# Designing a minibinder for a HEPN domain protein

The target is a MAE-28990/MAE-18760-like HEPN domain-containing protein from Halobacteriales, possibly a single domain of it.

Target sequence: MDPYCESAENLDRLRLKIGHLEEEWQEIYENWDDRENIRSVEEDIIPLIISTHAAIEDLTAHLILAFVVKDSFSERAFEYFYSGMSQSHRERLLVNCEILSNQTQGRISNFKGLRNDVAHGTFMQIGWHRDDVPKKMNDAFEVLNKFERAFTDREFIEEIYQGNNKI

Starting binder, 76 residues: MTFEEQRQLIVDFMEEAEAEGIDIEDITFSSLKEEYPEEFKDLNNEDKISVYLLMDFLKHEYLENGITLEELRGIS

The two are predicted to dock like this:
Amino acid sequence: MDPYCESAENLDRLRLKIGHLEEEWQEIYENWDDRENIRSVEEDIIPLIISTHAAIEDLTAHLILAFVVKDSFSERAFEYFYSGMSQSHRERLLVNCEILSNQTQGRISNFKGLRNDVAHGTFMQIGWHRDDVPKKMNDAFEVLNKFERAFTDREFIEEIYQGNNKI
Amino acid sequence: MTFEEQRQLIVDFMEEAEAEGIDIEDITFSSLKEEYPEEFKDLNNEDKISVYLLMDFLKHEYLENGITLEELRGIS
């Protein structure tokens, strides 16, 4: 099987995962201001932040692969762009290619900061009621939706190729 | 511009840089464009993106995996 065909199947799985993550966010957000549910919100939001960040990383890698000249690259190139490159390097490459906007890169960076707060335990010190969490979650899903458009919306991808739009 | 033309142009540039004592790590898409302005004057954005990504990959193979410039000319 052609590696690029395997990438398309993985993209379908990522799309289903994103839908599930977005449903989980909506359920948590409906109860965001319920102070008697703080432990339940904490148990749900922390893994959601981690999973949402992982989805951003997976789609960033797939985005690079979507723009690589398919029949011209070896399995080594696929491994490099998908597995061997840091997320920061992928983001810079996409910005330099004028595929990804600086605004979207900033949103990704801000969300990475939220994920790091969760991973290092500082999230609990400030509390889950931080005013910036809903904004950062909504921004993350806007990023994911723009990435999905780059795979499914032919007019959008053609505008990117023409230099008339960016993710 | 075909993939093979892009690959040859990038490898040619890497060879010139090496012969002049320029560190391959320091060459950029901008320096490639400056060296070959006629090849890039009418290049559409899709081809520019392709060249940018290919150059990033070929530099990585040379610098990190020890792939020779001769071998890079044959990568497919």

The target's site combines helical residues, including Arg76, Tyr80, Phe81, His89, Leu93 and Cys97, with loop residues such as Ser72 and Phe73. The binder meets it mainly through its third helix, joined by Phe3 from the first.

All structures and outcomes here are model predictions, untested by experiment. Substitutions are in the binder, and each variant is built on and compared with the reference, the best design so far.

## Asp56Phe/Phe57Val

What happens with phenylalanine at 56 and valine at 57?

Prediction: This variant is far less likely to bind, by the model. In the reference, Asp56 hydrogen-bonds to the target's Tyr80 and His89, while Phe57 rests against its Arg76, Ala77, Tyr80 and Phe81. The variant cannot be placed reliably, and either lost feature could be responsible.

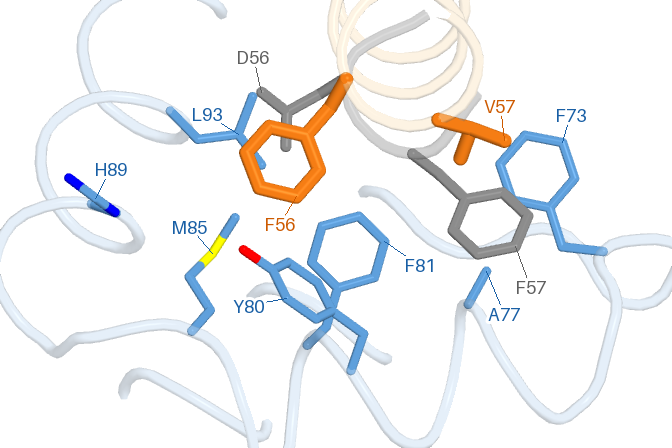
Asp56Phe/Phe57Val near the target's Tyr80, Phe81 and His89, with old side chains gray, new ones orange and target residues blue. Here and below, any dashes link polar atoms that lie close in one sampled model; some don't hold up in repeat predictions, and the text doesn't count them.

## Asp56Tyr/Phe57Lys

How do tyrosine and lysine fare at those positions?

Prediction: A much weaker binder is expected, with no dependable bound structure. Tyrosine can hydrogen-bond but is far bulkier than aspartate, and lysine brings positive charge toward the target's Arg76. Both are plausible liabilities.

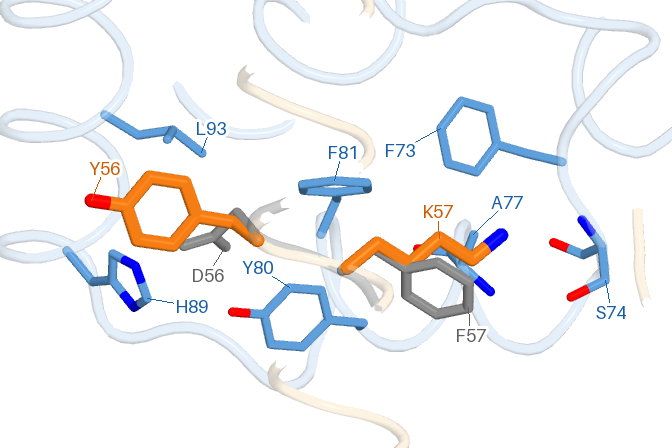
Asp56Tyr/Phe57Lys laid onto the reference pose, near the target's Tyr80, Phe81 and His89.

## Phe57Tyr

What does adding a hydroxyl to the ring at 57 do?

Prediction: It is predicted to boost binding, and the variant becomes the reference. Tyr57 keeps phenylalanine's partners on the target. Elsewhere, the binder's Asn45 shifts its hydrogen bond from the backbone of the target's Gln162 to that of Ile160. The hydroxyl forms no evident bond, so the gain is unexplained.

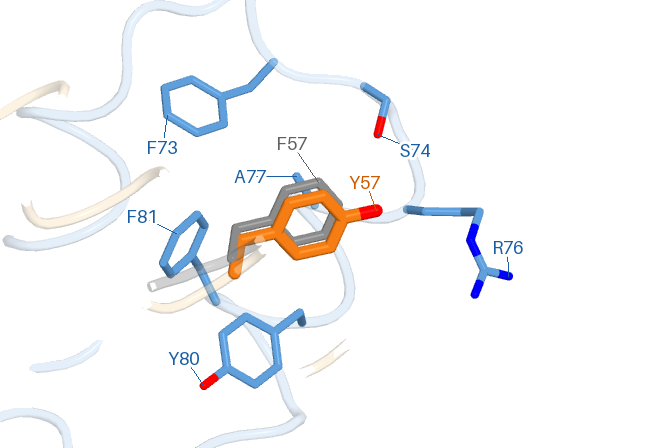
Phe57Tyr beside the target's Arg76, Ala77, Tyr80 and Phe81.

## Ile49Trp/Asp56Met

What follows from tryptophan at 49 and methionine at 56?

Prediction: Binding is predicted to diminish sharply, and the model settles on no trustworthy arrangement. Ile49 normally nestles against the target's Phe67, Cys97 and Ile99, where tryptophan may be too large. Methionine also lacks the hydrogen-bonding carboxylate of Asp56.

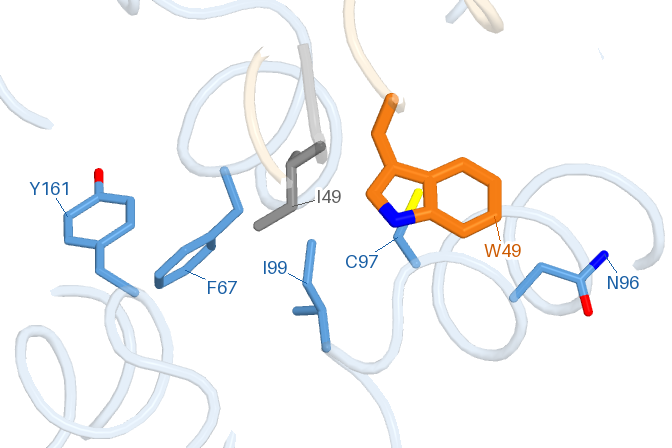
Ile49Trp near the target's Phe67, Cys97 and Ile99.

## Phe3Gln/Asp56Val

How does glutamine in the first helix combine with valine at 56?

Prediction: The pair makes binding much less likely, by the model. Gln3 hydrogen-bonds to the target's Ser72 but gives up Phe3's contact with Phe73. Val56 still touches the target's Leu93, without bonding to Tyr80 or His89. The new hydrogen bond apparently cannot offset these losses.

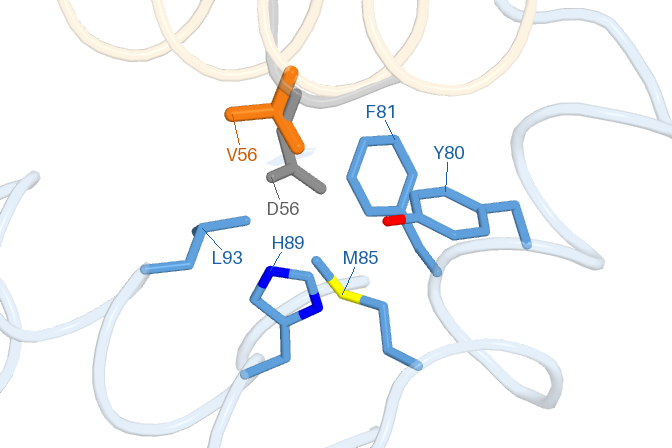
Asp56Val near the target's Tyr80, His89 and Leu93.

## Phe3Ser

What if position 3 alone becomes serine?

Prediction: The variant is expected to be a weaker binder. Ser3 reaches the target's Ser72 but not Phe73, and the binder's Asn45 loses its backbone partner. This suggests that the ring at 3 contributes useful packing against the target loop.

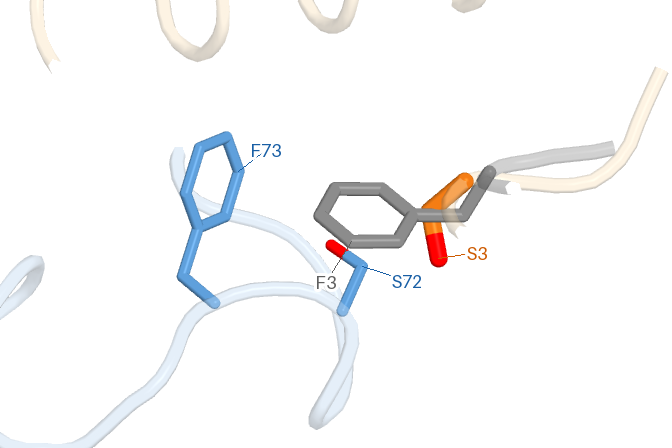
Phe3Ser beside the target's Ser72 and Phe73.

## Phe3Lys/Tyr57Lys

What about lysine at both 3 and 57?

Prediction: Binding becomes far less likely, by the model, and the binder's placement is uncertain. The rings that meet the target's Phe73 and its Tyr80–Phe81 patch are both gone. Flexible, charged chains probably cover these surfaces poorly, though their separate costs are unknown.

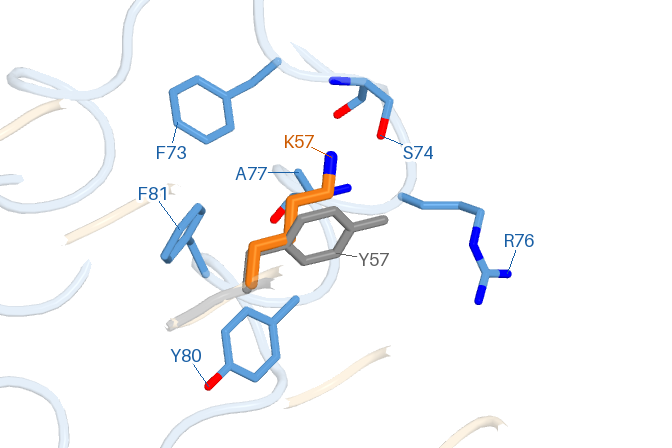
Tyr57Lys laid onto the reference pose, near the target's Arg76, Tyr80 and Phe81.

## Ile49Trp/Glu61Asp

How does tryptophan at 49 fare alongside a shorter acid at 61?

Prediction: The expected result is a far weaker binder, lacking a credible pose. Glu61 forms a salt bridge with the target's Arg76, which aspartate may struggle to reach. Both Trp49 variants fare badly, consistent with crowding, but neither isolates that substitution.

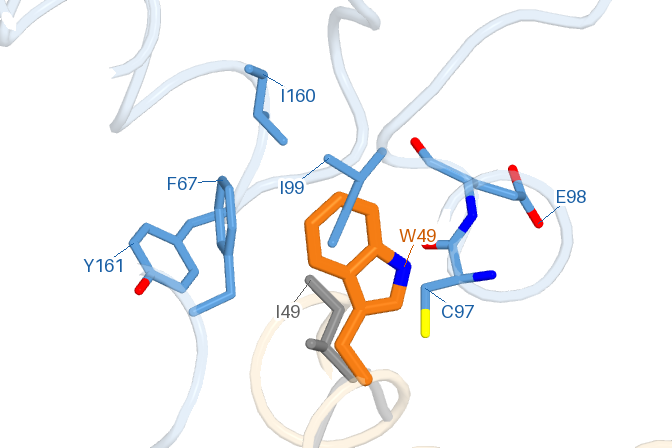
Ile49Trp laid onto the reference pose, near the target's Phe67, Cys97 and Ile99.

## Asn45Gln/Ser50Val

What comes of a longer amide at 45 and valine at 50?

Prediction: Together they are predicted to boost binding, giving a new reference. Gln45 hydrogen-bonds to the backbone of the target's Cys97 instead of Ile160, and lies against Tyr161. Ser50 only grazes the target, whereas Val50 packs against its Asp71 and Phe73. The binder's Lys48 also gains a salt bridge to the target's Glu98. Longer reach and added nonpolar surface may both help.

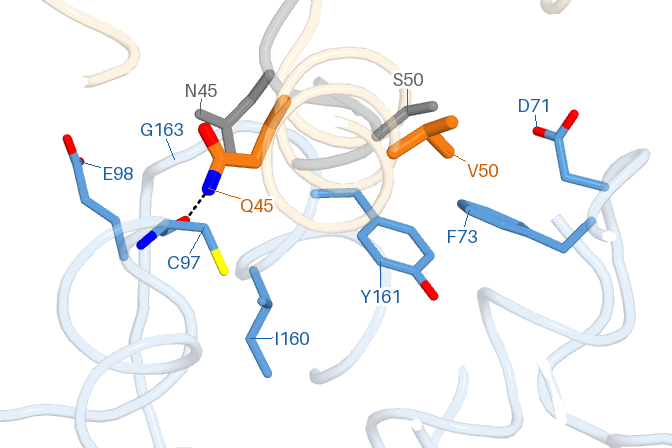
Asn45Gln/Ser50Val among the target's Asp71, Phe73, Cys97 and Tyr161.

## Tyr52Phe/Leu53Ile

What is the effect of conservative swaps at 52 and 53?

Prediction: This variant is less likely to bind, by the model. Phe52 stays against the target's Asn96 and Cys97 but lacks tyrosine's hydrogen bond to the Asn96 backbone. Ile53 keeps leucine's contacts with the target's Phe67, Phe73 and Phe81 but loses Leu93. Either change could carry the cost.

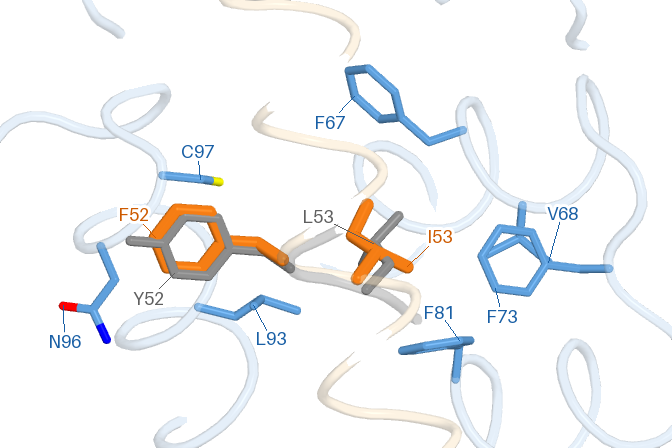
Tyr52Phe/Leu53Ile near the target's Phe81, Leu93 and Asn96.

## Leu53Val

What happens with valine alone at 53?

Prediction: A large drop in binding is predicted. Val53 retains the target's Phe81 and Leu93 but trades Phe67 and Phe73 for Val68. The binder's Tyr52 loses its hydrogen bond, and Tyr57 parts from the target's Arg76. Valine, like isoleucine, branches next to the backbone, a shape that may sit poorly here.

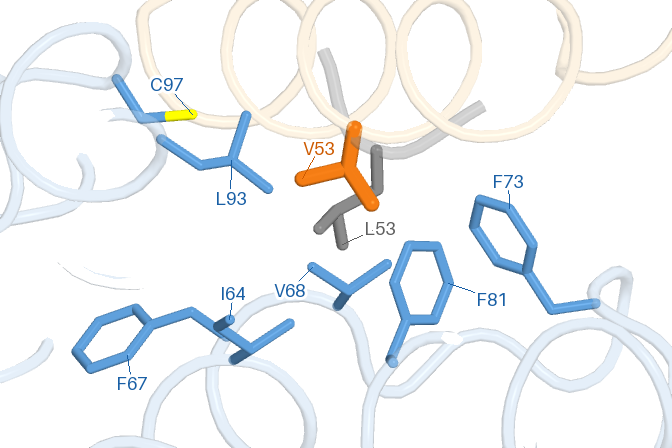
Leu53Val amid the target's Phe67, Val68, Phe81 and Leu93.

## Asn65Glu

What does an acid farther along the third helix do?

Prediction: Binding is expected to stay about the same, so the reference stands. Asn65 and Glu65 both just brush the target's Arg76, probably too peripherally for the charge to matter.

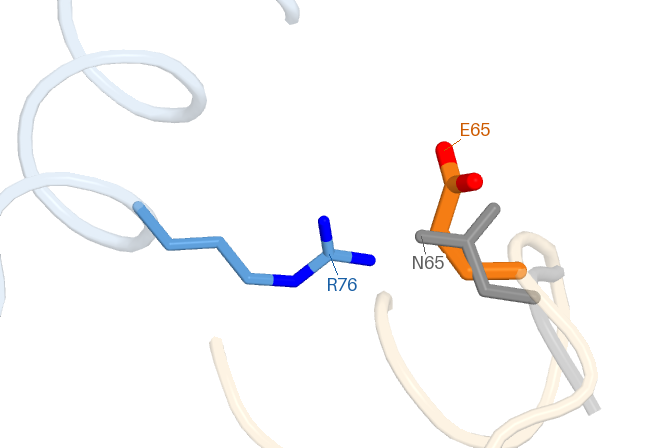
Asn65Glu near the target's Arg76.

## Tyr52Ile/Leu53Ser

How do isoleucine at 52 and serine at 53 compare?

Prediction: The variant is expected to be a stronger binder and becomes the reference. Ile52 packs against the target's Asn96 and Cys97 without tyrosine's hydrogen bond, and Ser53 touches only Phe81. The binder's Gln45 gains contact with the target's Gln162 and Gly163. Small, unbranched serine may let the helix settle differently, but the contacts do not clearly explain the gain, and neither substitution is tested alone.

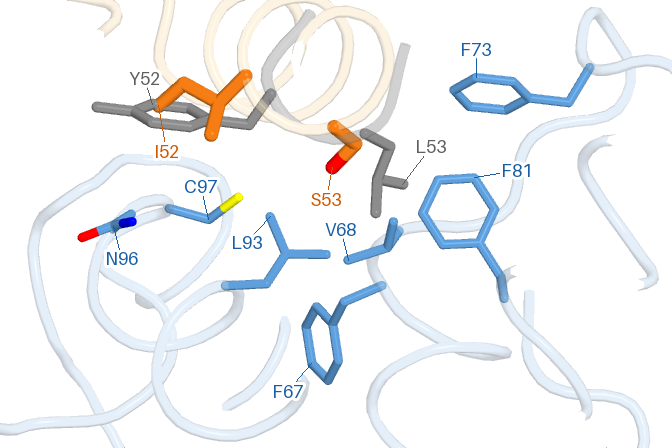
Tyr52Ile/Leu53Ser near the target's Phe81, Asn96 and Cys97.

## Leu54Phe/Asp56Leu

What results from phenylalanine at 54 and leucine at 56?

Prediction: These substitutions are predicted to diminish binding. Phe54 meets the target's Phe73, just as leucine does. Leu56 keeps contact with the target's Leu93 but cannot hydrogen-bond to Tyr80 or His89, which seems the likelier cause.

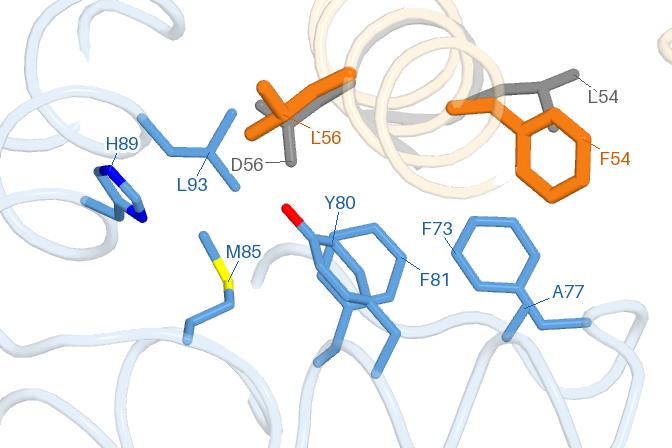
Leu54Phe/Asp56Leu near the target's Phe73, Tyr80 and His89.

## Glu61Trp

What happens with tryptophan at 61?

Prediction: Binding is less likely, by the model. Trp61 lies against the target's Arg76 but forfeits glutamate's salt bridge, suggesting that packing does not replace charge pairing here.

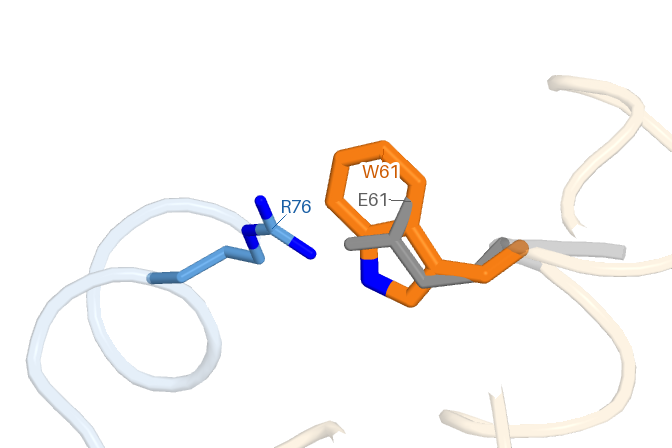
Glu61Trp beside the target's Arg76.

## What this target wants from a binder

The best design carries Asn45Gln/Ser50Val/Tyr52Ile/Leu53Ser/Phe57Tyr. It is expected to be a much stronger binder than the starting design, and its interface is confidently modelled.

Final sequence: MTFEEQRQLIVDFMEEAEAEGIDIEDITFSSLKEEYPEEFKDLNQEDKIVVISLMDYLKHEYLENGITLEELRGIS

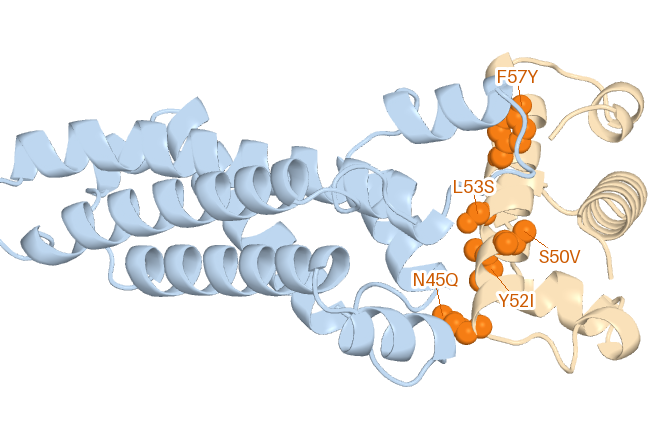
The final complex, with the target pale blue, the binder pale orange and side chains that differ from the start as orange spheres.

The predictions favor a binder helix that mixes polar anchors with nonpolar packing. Asp56 bonds to the target's Tyr80 and His89, and every variant replacing it fares worse, although each carries another substitution. Position 57 favors an aromatic ring, tyrosine over phenylalanine, against the target's Tyr80 and Phe81. Glu61 supplies an acid for the target's Arg76.

Toward the helix's start, the model favors keeping the medium-sized, nonpolar Ile49 against the target's Cys97 and Ile99. Gln45 with Val50, and Ile52 with Ser53, are supported only as pairs. In the first helix, Phe3 offers a ring to the target's Phe73.

The predictions argue against serine at 3, valine at 53 and tryptophan at 61. On the less direct evidence of paired substitutions, they also disfavor tryptophan at 49, isoleucine at 53, nonpolar or aromatic residues at 56, and lysine or valine at 57.